Scientist: What is the target, and where does the binder sit?

Colleague: It is a DUF6429 domain-containing protein from Eubacteriales. The binder, a nanobody, sits against helices rich in glutamate and lysine and a loop near the N-terminus. All structures and effects on binding here are computed predictions, not laboratory measurements.

Scientist: The target sequence is: MREEKTSPKEAINELSLLLMYLTRFSHQDRFSLEENKAWKGYPFHALDDLEEEGLIDQGSHRSKSVHIYEEGLEKAKELLVKYNIKDWDE

The starting nanobody, our first template, is: QVQLQESGGGLVQAGGSLRLSCAASGRTDSIFVMGWFRQAPGKEREFVTAIRVYLPGTNYADSVKGRFTISRDNAKNTAYLQMNSLKPEDTAVYYCAGNRGVRREPPGAYSYWGQGTQVTVSS

Numbering runs sequentially along each chain, without an antibody scheme, and every substitution is in the binder. What does F32W in CDR1 do together with R52L in CDR2?

Colleague: Predicted affinity is far lower, and the complex cannot be placed reliably. In the template, Phe32 lies against the target's Lys75, Glu78 and Leu79, while Arg52 forms salt bridges with Glu74 and Glu78. Extra bulk, lost charge or both could be responsible.

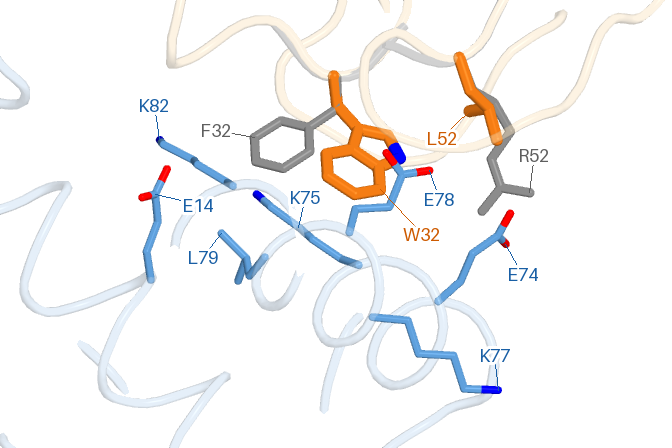
F32W and R52L overlaid on the template's pose near the target's Glu74, Lys75, Glu78 and Leu79, with old side chains gray, new ones orange and target residues blue. The close-ups each come from a single predicted structure, whose polar contacts are dashed; the text follows the consensus of the predictions, so the two can differ.

Scientist: And R52N alone?

Colleague: It scores far below the template, with no dependable pose. Asparagine is short and neutral, so it probably cannot replace arginine's pairing with the two target glutamates.

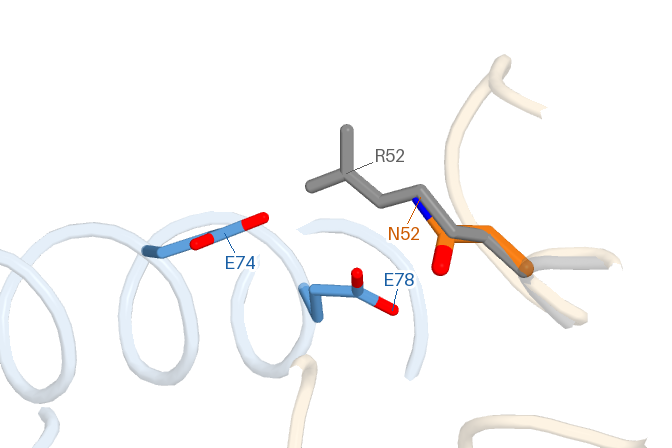
R52N overlaid on the template's pose, with the target's Glu74 and Glu78.

Scientist: What about L55G, also in CDR2?

Colleague: The calculation strongly disfavors it, and the docking becomes uncertain. Leu55 covers the target's Val81 and parts of Lys77 and Glu78. Glycine likely leaves that surface bare and loosens the loop.

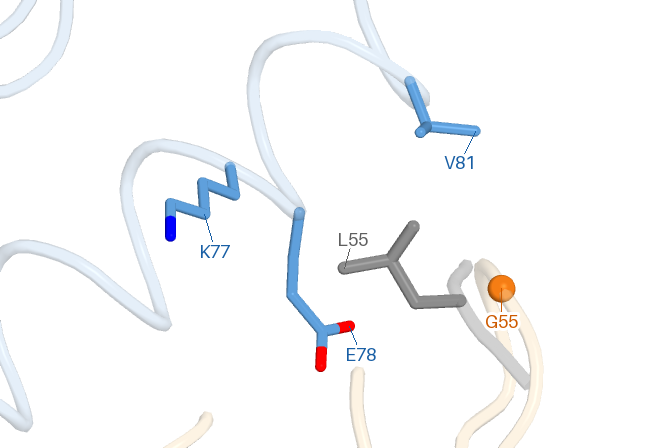
L55G overlaid on the template's pose, with the target's Lys77, Glu78 and Val81.

Scientist: How does P106D in CDR3 fare?

Colleague: Predicted affinity is higher, so it joins the template. Neither proline nor aspartate touches the target consistently, and the contacts do not explain the gain.

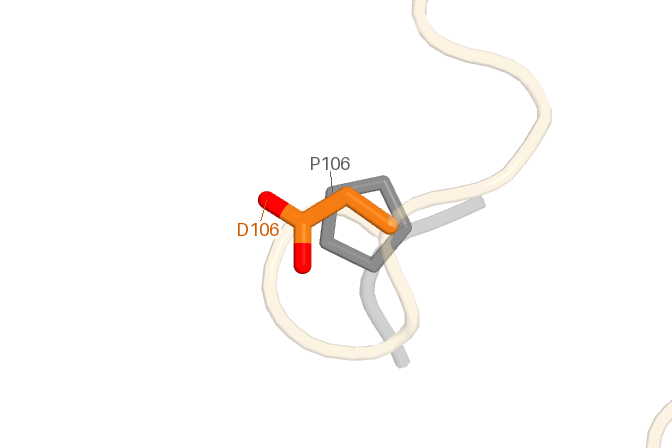
P106D, with no target residue close enough to draw.

Scientist: What happens with V102D in the same loop?

Colleague: It is expected to reduce affinity sharply, and no reliable pose emerges. Val102 nestles against the target's Glu71, Glu74 and Lys75, where those glutamates would plausibly repel an aspartate.

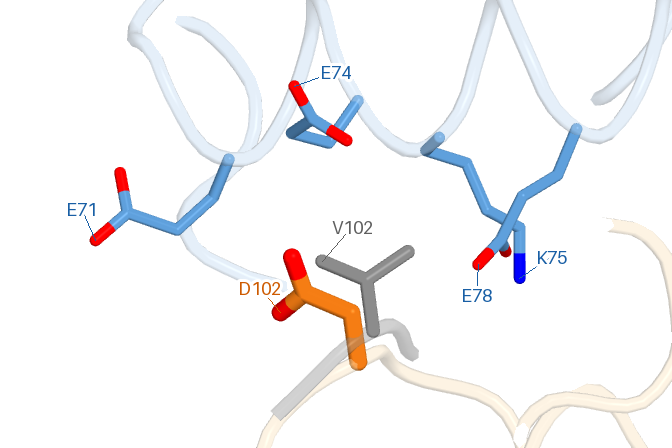
V102D beside the target's Glu71, Glu74, Lys75 and Glu78.

Scientist: And R52L combined with L55E?

Colleague: The pair scores far below the template, without a trustworthy placement. It removes Arg52's bridging charge and swaps Leu55's nonpolar side chain for an acid near the target's Glu78. Either could be costly.

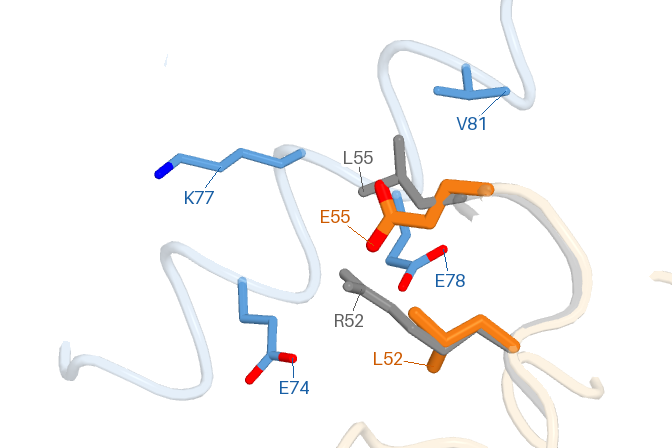
R52L and L55E overlaid on the template's pose, with the target's Glu74, Lys77, Glu78 and Val81.

Scientist: What does R104K in CDR3 do?

Colleague: Predicted affinity is essentially unchanged, and the template keeps arginine. Lysine makes the same salt bridge with the target's Glu74, suggesting that either positive side chain serves.

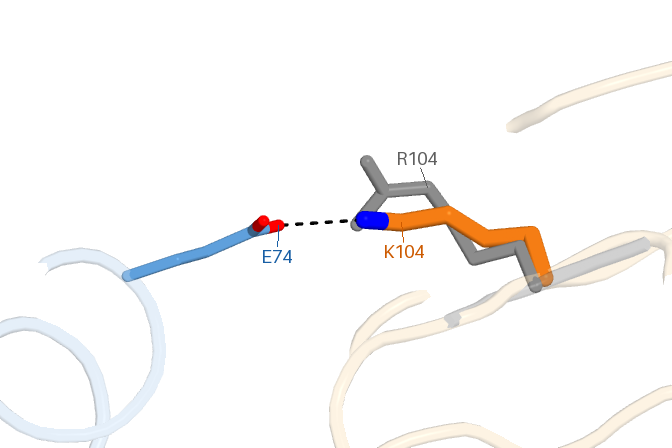
R104K beside the target's Glu74.

Scientist: What about V102P?

Colleague: It is strongly disfavored by the calculation. Proline still meets the target's Glu71, Glu74 and Lys75, but the binder's Leu55 loses a backbone hydrogen bond to Glu78. Proline's constrained backbone may shift how the nanobody settles.

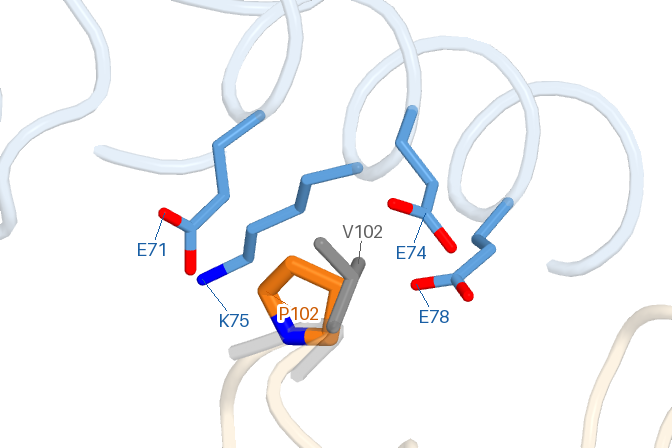
V102P beside the target's Glu71, Glu74, Lys75 and Glu78.

Scientist: How do R27Y and S30Q in CDR1 fare together?

Colleague: They are expected to enhance affinity, and both enter the template. Arg27 touched the target's Glu4 and paired with Glu10; Tyr27 instead lies along Lys5, Thr6 and Ser7. Where Ser30 only grazed Glu10, the longer Gln30 rests against it and hydrogen-bonds to Ser7's backbone.

The binder's Thr28 and Asp29 also gain backbone hydrogen bonds with the target's Lys5, though Asp29 loses its Thr6 hydrogen bond and Lys82 salt bridge. A closer fit along the target's loop seems to outweigh those losses.

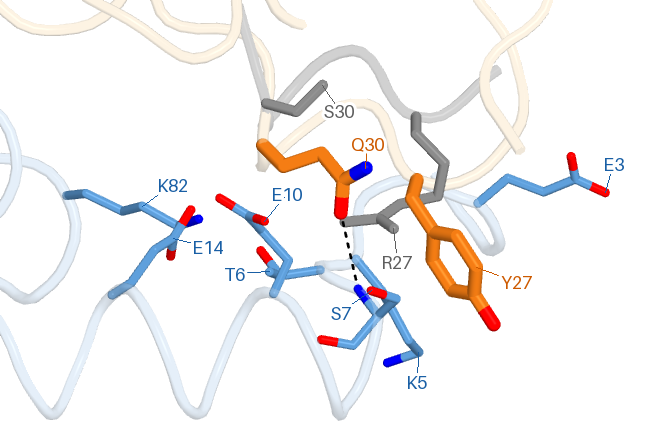
R27Y and S30Q beside the target's Lys5, Thr6, Ser7 and Glu10.

Scientist: What does Y54R in CDR2 do?

Colleague: Predicted affinity is much lower, and the nanobody adopts a different pose. Tyr54 leans on the target's Val81 and Lys82, whereas arginine finds no lasting contact. A positive charge may be unwelcome beside that lysine.

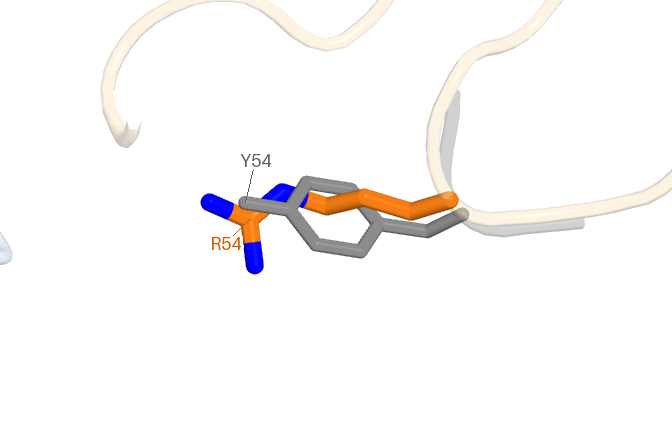
Y54R with the old binder overlaid on the new pose, and no target residue close enough to draw.

Scientist: And Y54F?

Colleague: This scores far below the template. Phenylalanine keeps the contacts with the target's Val81 and Lys82, and the binder's Gln30 even gains some with Thr6 and Ser7. Tyrosine's hydroxyl appears to matter, but the contacts do not show why.

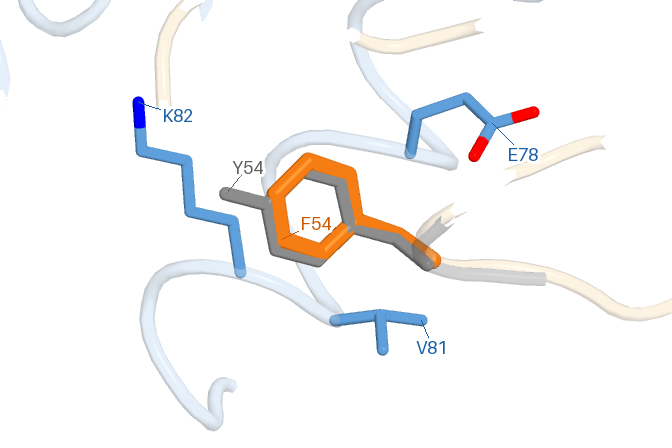
Y54F beside the target's Glu78, Val81 and Lys82.

Scientist: What about D29G in CDR1 with R100K in CDR3?

Colleague: The calculation favors the pair, which is carried forward. Gly29 gives up aspartate's contact with the target's Glu4 but keeps the backbone hydrogen bonds to Lys5 and Lys82. Lys100 drops arginine's salt bridge to Glu53, keeps the one to Glu10 while nestling against it, and retains a backbone hydrogen bond to Lys75.

Nearby, the binder's Gln30 adds a hydrogen bond to Ser7 and Phe32 reaches Lys82, although framework Asn77 loses a hydrogen bond to Glu4. CDR1 may seat more snugly, but neither substitution can be credited alone.

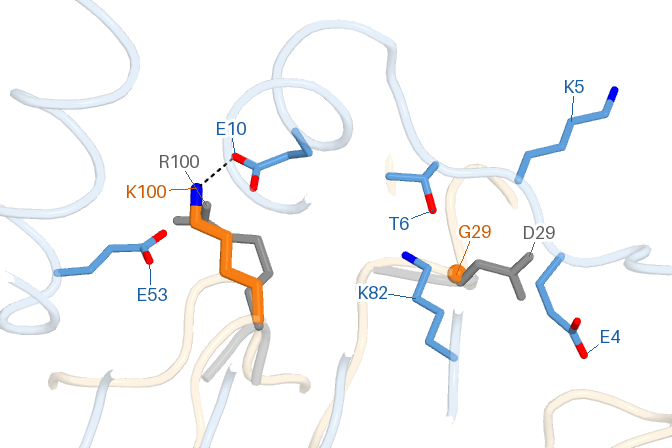
D29G and R100K beside the target's Glu4, Lys5, Glu10, Glu53 and Lys82.

Scientist: How does L55H fare?

Colleague: It is expected to reduce affinity greatly, leaving the pose uncertain. Leu55 now sits against the target's Glu78 and Val81, which a flat, more polar histidine probably fits poorly.

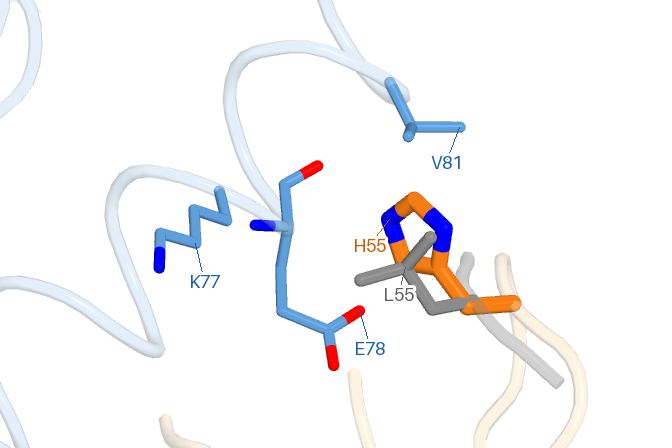
L55H overlaid on the template's pose, with the target's Lys77, Glu78 and Val81.

Scientist: What happens with Y27R and Q30S, restoring the starting residues there?

Colleague: Predicted affinity is far lower. Arg27 keeps only the target's Ser7 among tyrosine's partners, and Ser30 loses glutamine's hydrogen bonds to it. The binder's Thr28 and Gly29 lose their backbone pairing with Lys5, and Phe32 leaves Glu14. This supports the idea that Tyr27 and Gln30, as a pair, hold CDR1 against the target's loop.

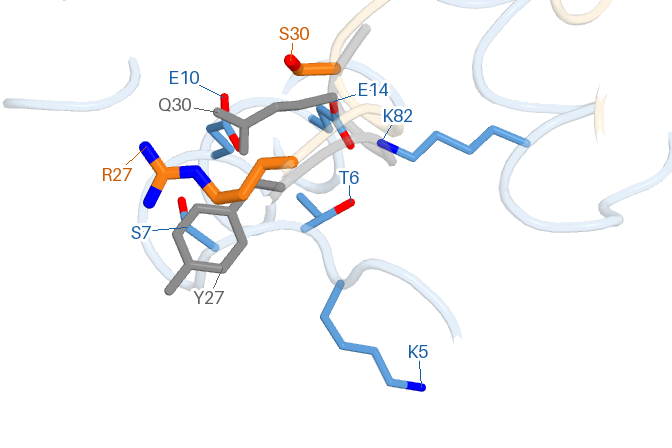
Y27R and Q30S beside the target's Lys5, Thr6, Ser7 and Glu10.

Scientist: And G29T with R104F?

Colleague: Together they score below the template. Thr29 adds contact with the target's Glu4 and hydrogen bonds to Lys5 and Thr6. Phe104, however, makes no stable contact, and both Arg104's and Arg52's salt bridges to Glu74 disappear. Losing them may outweigh the new bonds, though the trial does not separate the substitutions.

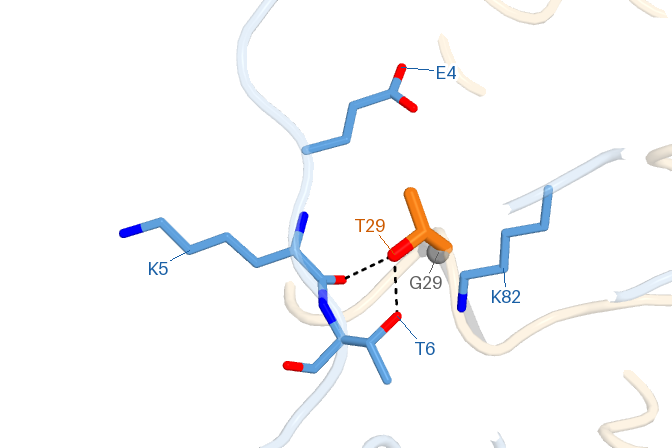
G29T beside the target's Glu4, Lys5, Thr6 and Lys82.

Scientist: What does F32Y do?

Colleague: It is disfavored by the calculation. Tyrosine keeps phenylalanine's contacts with the target's Lys75, Glu78, Leu79 and Lys82, and hydrogen-bonds to Glu14 and Lys82. The contacts show no clear cause; perhaps the hydroxyl costs more to strip of water than those bonds repay.

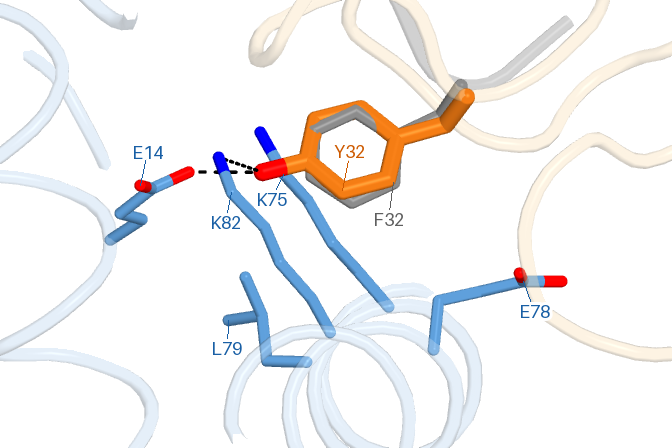
F32Y among the target's Glu14, Lys75, Glu78, Leu79 and Lys82.

Scientist: What about Q30W with R104K?

Colleague: They score far below the template, and no convincing pose is found. R104K alone made little difference in an earlier template, so tryptophan is the likelier cause. It is bulky and probably cannot reproduce Gln30's hydrogen bonds to the target's Ser7.

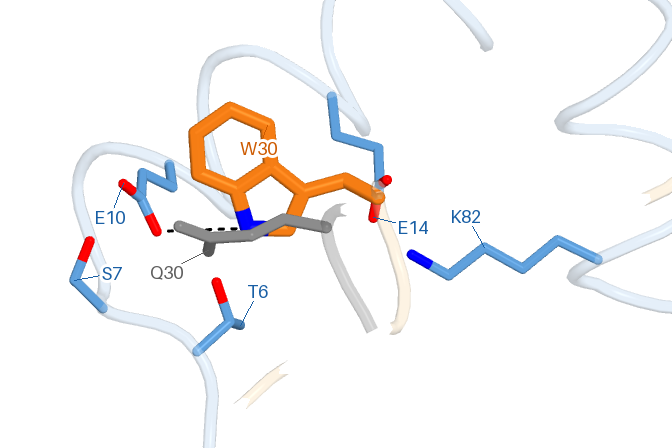
Q30W beside the target's Thr6, Ser7, Glu10 and Glu14.

Scientist: And G29F with L55F?

Colleague: Predicted affinity is much lower, with no reliable docking. Gly29 and Leu55 both lie close enough for backbone hydrogen bonds, the former to the target's Lys5 and Lys82, the latter to Glu78. A large ring could crowd either spot.

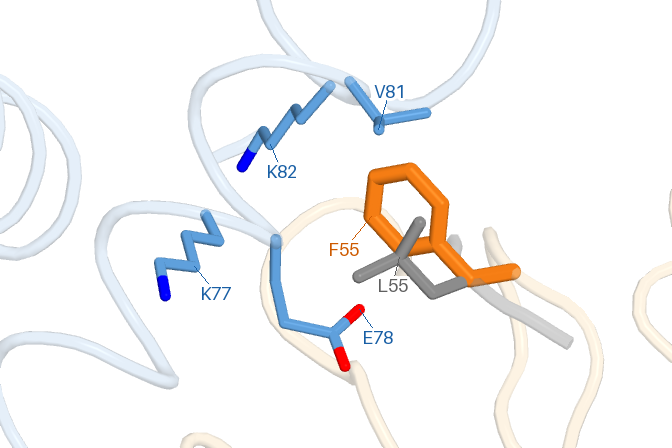
L55F overlaid on the template's pose, with the target's Lys77, Glu78, Val81 and Lys82.

Scientist: Which design comes out best overall?

Colleague: The template carrying R27Y, D29G, S30Q, R100K and P106D. Its predicted affinity is far higher than the starting nanobody's, and its interface is modelled with confidence. Its sequence is: QVQLQESGGGLVQAGGSLRLSCAASGYTGQIFVMGWFRQAPGKEREFVTAIRVYLPGTNYADSVKGRFTISRDNAKNTAYLQMNSLKPEDTAVYYCAGNKGVRREDPGAYSYWGQGTQVTVSS

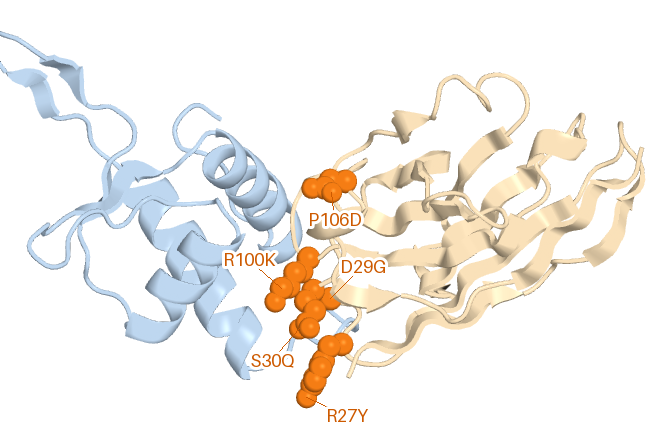
The whole final complex, with the target pale blue, the binder pale orange and side chains that differ from the start as orange spheres.

Scientist: So what does this target want from a binder?

Colleague: The predictions favor positive side chains facing its glutamates: Arg52 at Glu74 and Glu78, arginine or lysine at binder position 104 for Glu74, and Lys100 at Glu10. The binder's Arg103 also pairs with Glu71, though it is never varied.

Among these charges, they favor closely fitting nonpolar or aromatic residues: the binder's Phe32 against Leu79 and its neighbors, Tyr54 and Leu55 over Val81, and Val102 between Glu71, Glu74 and Lys75. Along the target's N-terminal loop, they favor Tyr27 with Gln30, and backbone pairing from Thr28 and Gly29. Asp106 is favored without any steady contact.

They argue against removing the binder's positive charge at 52 and probably 104, placing aspartate or proline at 102, replacing Leu55, or adding bulk at 30. Even adding a hydroxyl at 32 or removing one at 54 lowers predicted affinity, so extra hydrogen bonds or preserved contacts do not guarantee a better design.